The binder covered a stretch of the target where a helix lies beside a β-strand, with hydrophobic side chains between them and acidic residues around the edges. The target was a Cellvibrio protein containing a regulator of ribonuclease activity B domain.

Target sequence: MEFPNDDDGGLLQMLHEHGIDLTAPMDLEFGVHCPDEATALQIETALQAAGYKAHALYDEGDLEEGEVMTAENEESWPFWAVVVFINMVPEYHEIQRIQAHLNELAGPLGGKSDGWGAVIE

Starting minibinder, 74 residues: RRERIYVRIYDERGRLIALYRRRRLRRARRRFGLRRFDLLRIIRIGDDVTIYIYRARLPSGRIIYIVIIIIYED

Computed backbone of the complex, before any changes:
Amino acid sequence: MEFPNDDDGGLLQMLHEHGIDLTAPMDLEFGVHCPDEATALQIETALQAAGYKAHALYDEGDLEEGEVMTAENEESWPFWAVVVFINMVPEYHEIQRIQAHLNELAGPLGGKSDGWGAVIE
Amino acid sequence: RRERIYVRIYDERGRLIALYRRRRLRRARRRFGLRRFDLLRIIRIGDDVTIYIYRARLPSGRIIYIVIIIIYED
Repeated sequence: MEFPNDDDGGLLQMLHEHGIDLTAPMDLEFGVHCPDEATALQIETALQAAGYKAHALYDEGDLEEGEVMTAENEESWPFWAVVVFINMVPEYHEIQRIQAHLNELAGPLGGKSDGWGAVIE
Repeated sequence: RRERIYVRIYDERGRLIALYRRRRLRRARRRFGLRRFDLLRIIRIGDDVTIYIYRARLPSGRIIYIVIIIIYED
């Protein structure tokens, strides 16, 4: 089975290589990056009104003890997020549509779709 | 350089139990109740790939492995 050569396709390829049945529903988590708490709460409300199971949270980041925030470690900085939980068949185009829909709803409020992951157990 | 970061979580039998894109180690820590990760290995493949392998013990006593894969692309 061949997947597109992008971030979403790469995740699907990894699931496939681990023997995961991609034709069956599974638990996915979609992320929305938010610039601050107020924005995260607004986005949470907007996504819930659209029917999503969404939850704002403060992601404490991944800085090591003693590490300080620099431009080089920005991916490890703490940030506010909204996490969206969806049980679905992980079909490529539907995953893309959901991320686009999250951007459509969150973008005017300052948020941005921030990838997804799968919970198998 | 553009980074792609994948986090793979395996049980001690090598079965995949979670997969994330981007650095989500602290979220995984909270989800699984982890206090500490033991760094077991760093694997470097040329200039383009670095793999970190951690071991952690769940509150249940179950062992998991956390594999962080960083791919650098131009």

All structures and binding effects described here came from prediction, and none was measured. Each variant was made from the best binder up to that point, called the parent, and compared with it.

Threonine in place of Ile5, on the binder's first strand, left the ranking about where it was. Isoleucine had rested against target Glu75, and threonine hydrogen-bonded to it instead, apparently an even trade. The starting design remained the parent.

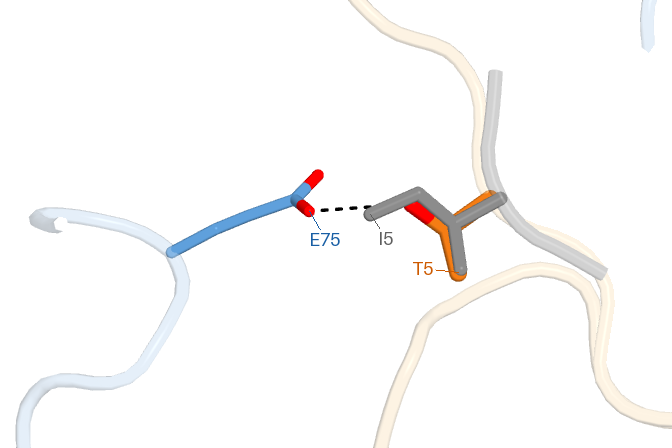
Threonine (orange) in place of binder Ile5 (gray), with target Glu75 in blue. In every panel, a dashed line is a polar contact in that particular model; the text counts only contacts that most of the models share.

Leucine in place of Arg8, further along that strand, ranked higher and was carried forward. Arginine had touched target Met14 and His18, whereas leucine kept only Met14, and a backbone hydrogen bond elsewhere was lost. The contacts did not explain the gain, although a nonpolar side chain may have been a better neighbour for methionine.

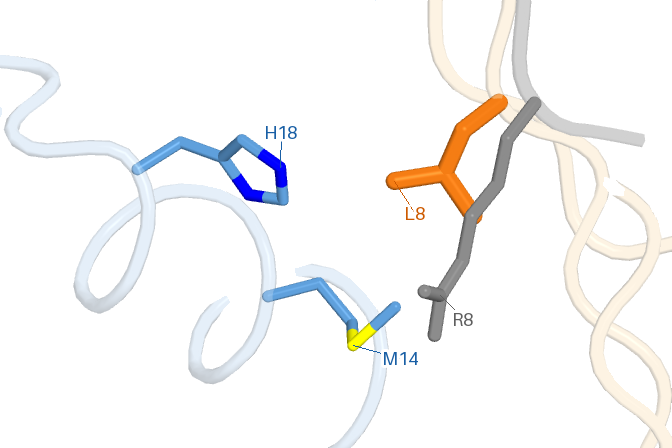
Leucine in place of binder Arg8, with target Met14 and His18.

Phenylalanine in place of Leu19, on the second strand, was predicted to strengthen binding, and this variant became the parent. Both residues contacted target Leu11 and Leu15 and paired with the backbone of Ala118. The ring gave up target Met14 but added packing against Met26, Trp116, Gly117, Ala118 and Ile120, suggesting that it filled the hydrophobic pocket between helix and strand more completely.

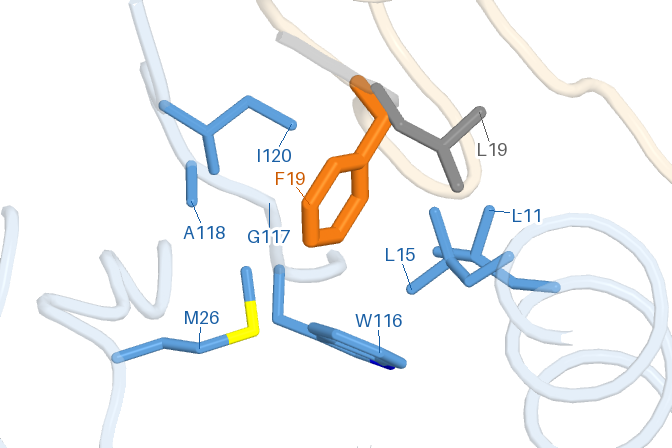
Phenylalanine in place of binder Leu19, among target Leu11, Leu15, Met26, Trp116 and Ile120.

With aspartate in place of Phe19, the design ranked far lower, and phenylalanine stayed. The binder could not be placed reliably, so there were no new contacts to inspect. Burying a short, charged side chain where the ring had been would probably be costly.

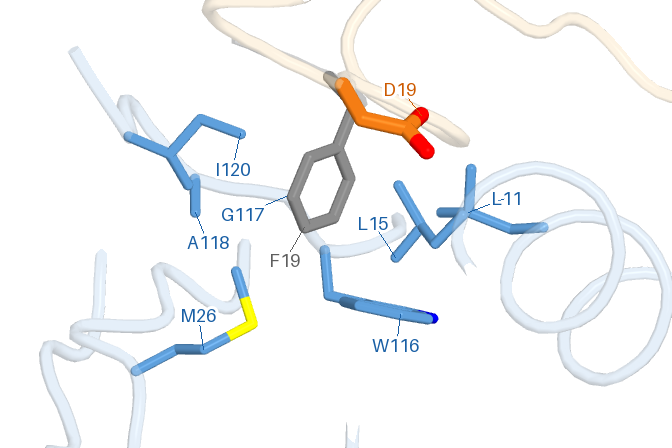
Aspartate in place of binder Phe19, overlaid on the parent's pose, with target Leu11, Leu15, Met26 and Trp116.

Serine in place of Arg27, in the binder's first helix, ranked higher and was kept. Arginine had formed a salt bridge with target Glu29 and leaned on Val83, while serine found no consistent partner. Two hydrogen bonds elsewhere also disappeared, so the contacts left this improvement unexplained.

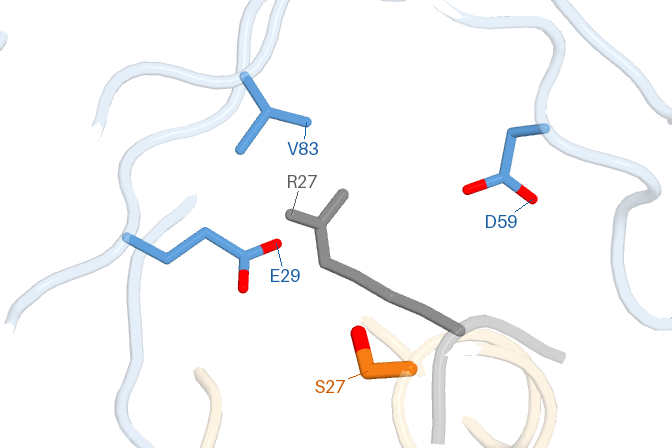
Serine in place of binder Arg27, with target Glu29, Asp59 and Val83.

Lysine in place of Arg30, together with tyrosine in place of Arg62, was predicted to weaken binding, and neither was retained. In the helix, a salt bridge to target Glu29 gave way to a hydrogen bond with the backbone of target Tyr58. On the fifth strand, tyrosine offered nothing to replace the bridge to target Glu121. Binder Arg22 also lost its bridge to target Asp114. Poorer charge pairing was a plausible cause, though the two edits could not be separated.

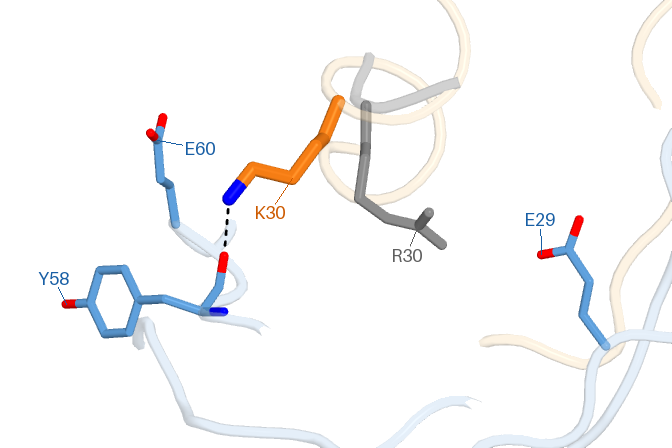
Lysine in place of binder Arg30, with target Glu29, Tyr58 and Glu60.

The variant with tyrosine in place of Phe19 ranked far lower and was set aside. No dependable binding arrangement emerged, although only a hydroxyl had been added. The pocket that accepted phenylalanine may have had neither room nor a hydrogen-bonding partner for that group.

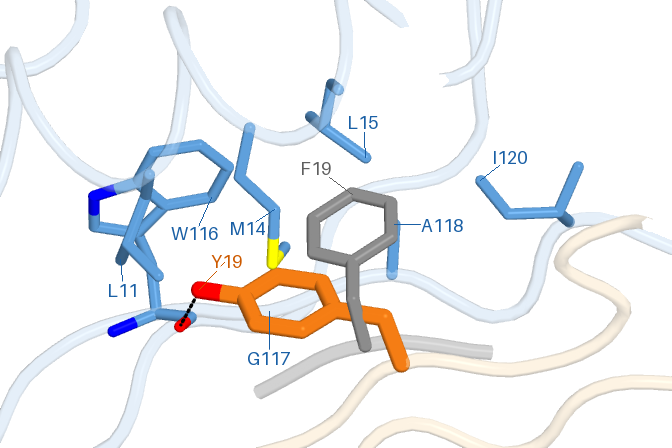
Tyrosine in place of binder Phe19, with target Leu11, Met14, Leu15 and Trp116.

Arginine in place of Phe19 was predicted to weaken binding greatly, leaving the parent unchanged. Again the binder's position was uncertain. However acidic the surrounding surface, the pocket seemed no more hospitable to a positive charge than to a negative one.

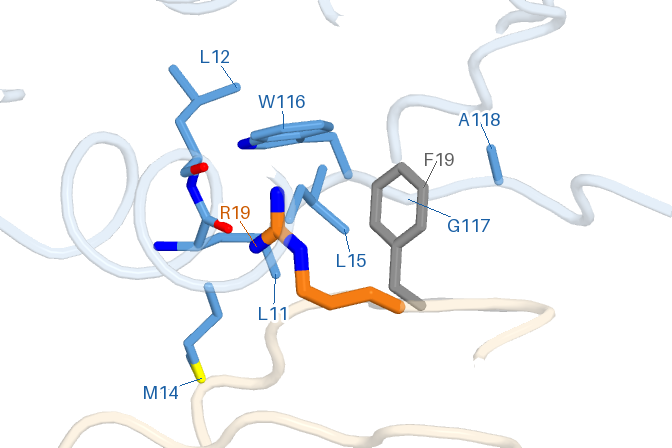
Arginine in place of binder Phe19, overlaid on the parent's pose, with target Leu11, Leu12, Leu15 and Trp116.

Combining glutamate in place of Tyr6 with valine in place of Phe19 ranked far lower, and both were dropped. On the first strand, tyrosine had covered target Asp7, Gly10, Leu11 and Met14 and hydrogen-bonded to the Asp7 backbone; glutamate retained only Met14. Valine preserved the strand pairing but no longer reached target Met26, Trp116 or Ile120. Binder Arg4 also lost contacts with target Asn5 and Asp6. Reduced packing at either edited position could have contributed.

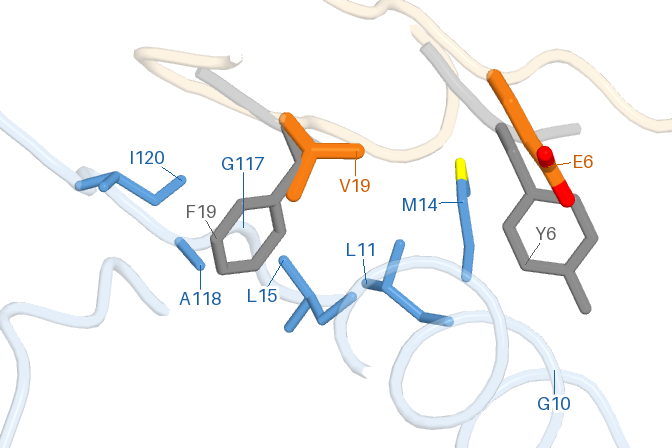
Glutamate in place of binder Tyr6 and valine in place of Phe19, with target Gly10, Leu11, Met14, Leu15 and Ala118.

Aspartate in place of Ile45 made no appreciable difference to the ranking and was not adopted. Neither side chain engaged the target steadily from this position on the third strand, which probably explained the indifference.

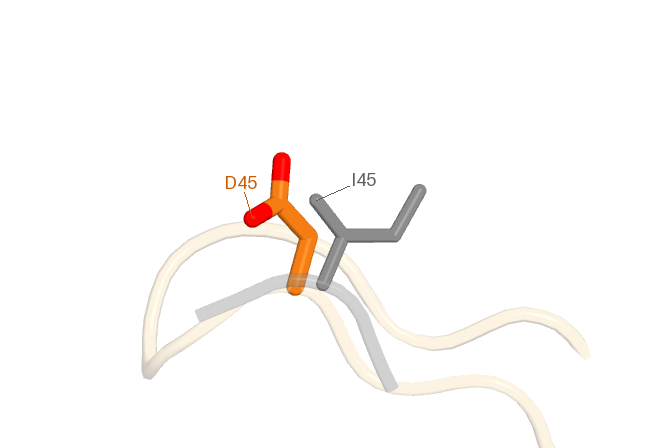
Aspartate in place of binder Ile45, with no target residue near enough to show.

Histidine in place of Arg29 ranked about level with the parent, which was retained. This helix position exchanged a hydrogen bond to the backbone of target Gly61 for one to Asp62. Binder Arg30 gained a salt bridge with target Asp59, without evident benefit.

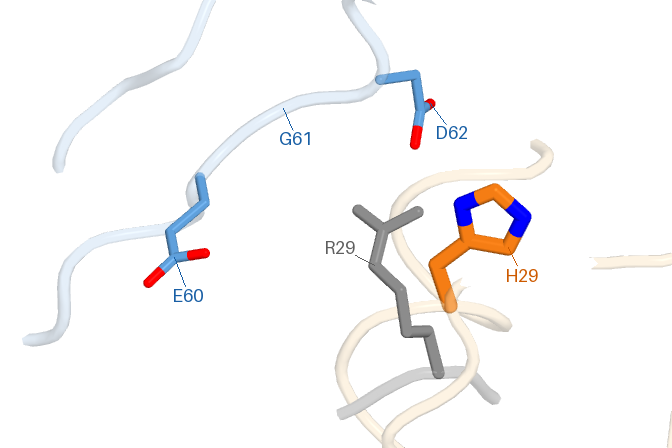
Histidine in place of binder Arg29, with target Glu60, Gly61 and Asp62.

A variant carrying histidine in place of Ile17 and asparagine in place of Arg62 ranked lower and went no further. On the second strand, histidine kept the backbone bond to target Ile120 but lost the packing against Glu121, and neutral asparagine gave up the salt bridge to that same glutamate. Both variants lacking binder Arg62 had thus fallen back, which suggested a role for its charge, although each carried a second edit.

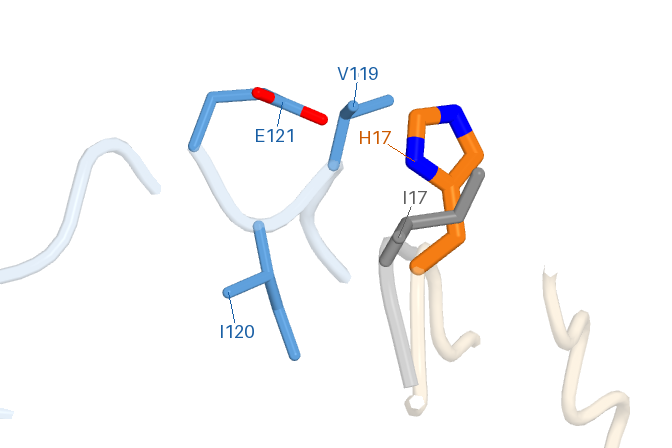
Histidine in place of binder Ile17, with target Val119, Ile120 and Glu121.

Phenylalanine in place of Arg22 and arginine in place of Gly33 were together predicted to strengthen binding, and both entered the parent. At the end of the second strand, salt bridges to target Glu75 and Asp114 were replaced by a ring that only grazed Asp114 and Gly115. In the loop after the helix, where glycine had made no lasting contact, arginine formed a salt bridge with target Asp59, hydrogen-bonded to the Gly61 backbone and lay against Asp62. The binder also shifted, and its Arg21 gained a hydrogen bond to target Gln99. A positive charge plausibly suited the acidic target loop, but neither edit could be credited alone.

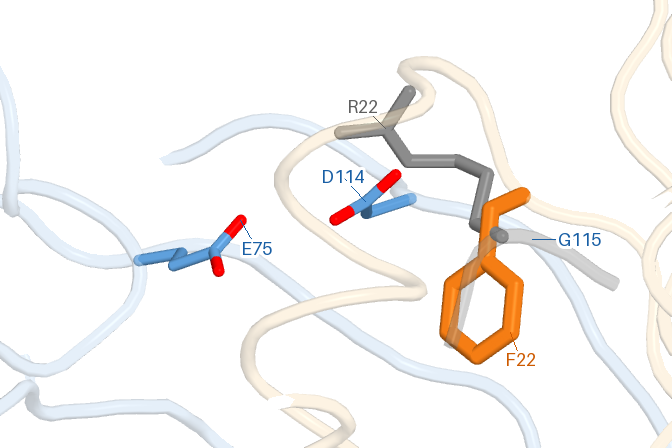
Phenylalanine in place of binder Arg22, with target Glu75, Asp114 and Gly115.

Asparagine in place of Ile17, paired with methionine in place of Phe19, ranked lower, so the parent stood. Asparagine preserved the contacts with target Ile120 and Glu121. Methionine lay along the target helix, at Leu11, Met14, Leu15 and His18, and missed Met26, Trp116 and Ile120. That pointed to poorer filling of the pocket, without excluding a cost from asparagine.

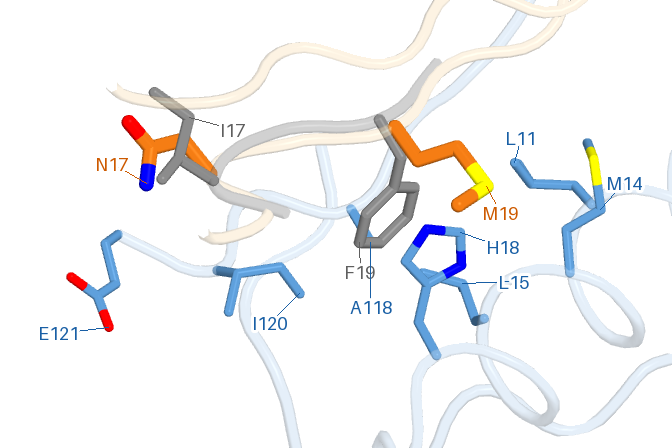
Asparagine in place of binder Ile17 and methionine in place of Phe19, with target Leu11, Met14, Leu15, His18 and Glu121.

Predicted binding was essentially unchanged by glycine in place of Arg30 plus proline in place of Asp47, and neither was taken forward. Arginine had rested on target Glu75 and Phe79, whereas glycine merely brushed Asp59 and Gly61. Binder loop position 47 had no regular partner before or after. New contacts from binder Arg26, Arg29 and Arg31 may have offset the losses.

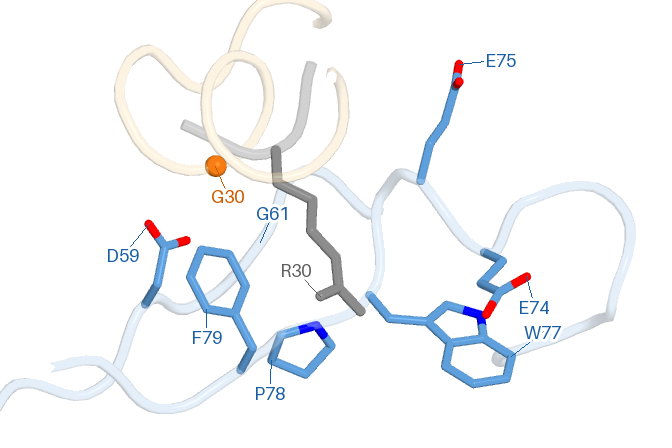
Glycine in place of binder Arg30, with target Asp59, Gly61, Glu75 and Phe79.

Glycine in place of Arg21, on the second strand, was predicted to weaken binding and was not kept. The backbone bond to target Trp116 survived, but the salt bridges to Asp7 and Asp8, the hydrogen bond to Gln99 and the packing around Leu11 all went. Binder Arg23 took up contacts with target Asp7 and Gln99, apparently without making up the difference. Glycine may also have loosened the strand.

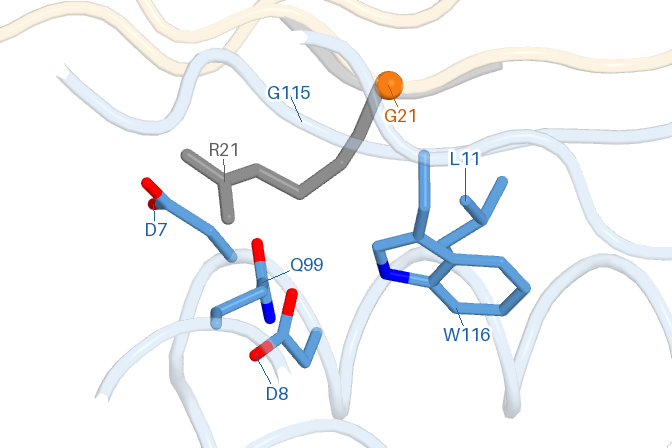
Glycine in place of binder Arg21, with target Asp7, Asp8, Leu11, Gln99 and Trp116.

Histidine in place of Arg4, on the first strand, ranked lower, and arginine stayed. The arginine had formed a salt bridge with target Asp7 and hydrogen bonds with Asn5 and the Asp6 backbone. Histidine still touched both aspartates but hydrogen-bonded only to Asp7. Being shorter and mostly uncharged, it probably could not sustain the same network.

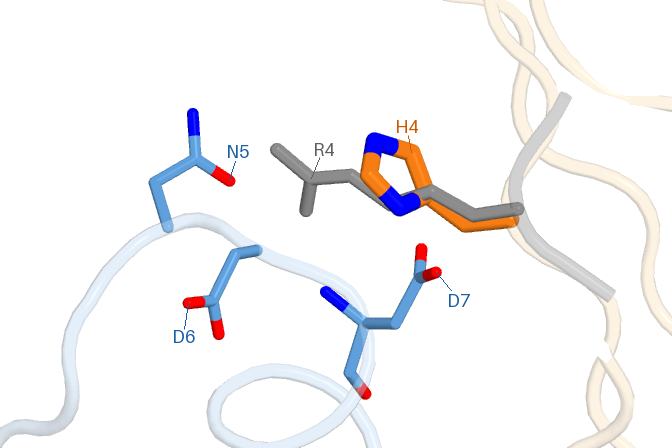
Histidine in place of binder Arg4, with target Asn5, Asp6 and Asp7.

The best design overall carried leucine in place of Arg8, phenylalanine in place of both Leu19 and Arg22, serine in place of Arg27 and arginine in place of Gly33. It ranked far higher than the start, and its interface was predicted with confidence.

Final sequence: RRERIYVLIYDERGRLIAFYRFRRLRSARRRFRLRRFDLLRIIRIGDDVTIYIYRARLPSGRIIYIVIIIIYED

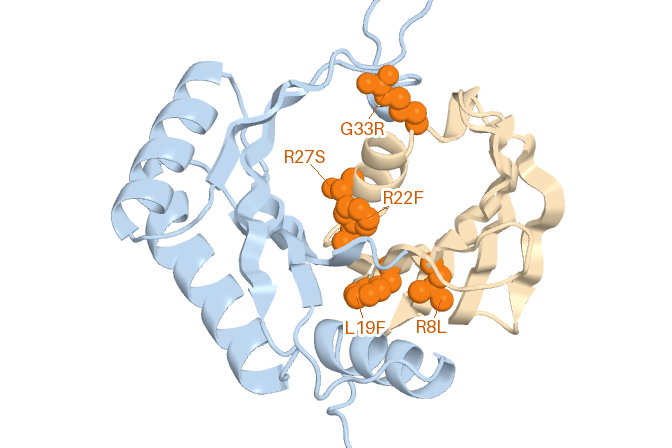
The final complex, with the target in pale blue, the binder in pale orange and side chains that differ from the start as orange spheres.

The predictions favored a binder whose second strand paired with the target backbone between Trp116 and Glu121, with phenylalanine at binder position 19 filling the adjacent pocket. Leucine served less well there, and methionine and valine, each tried only alongside another edit, appeared in lower-ranked variants. Against the target helix, leucine was preferred to arginine at binder position 8, and binder Tyr6 supplied broad packing, though it was never changed alone.

Around that core, the predictions favored long, positive side chains facing particular acidic residues. The evidence was clearest for binder Arg4 and Arg21, which both paired with target Asp7, and came only from double edits for binder Arg33 and Arg62. Not every salt bridge was worth keeping, since serine outranked arginine at binder position 27. The changes to avoid were trading binder Arg4 or Arg21 for a shorter, neutral residue and, above all, putting a charge or a tyrosine hydroxyl at position 19.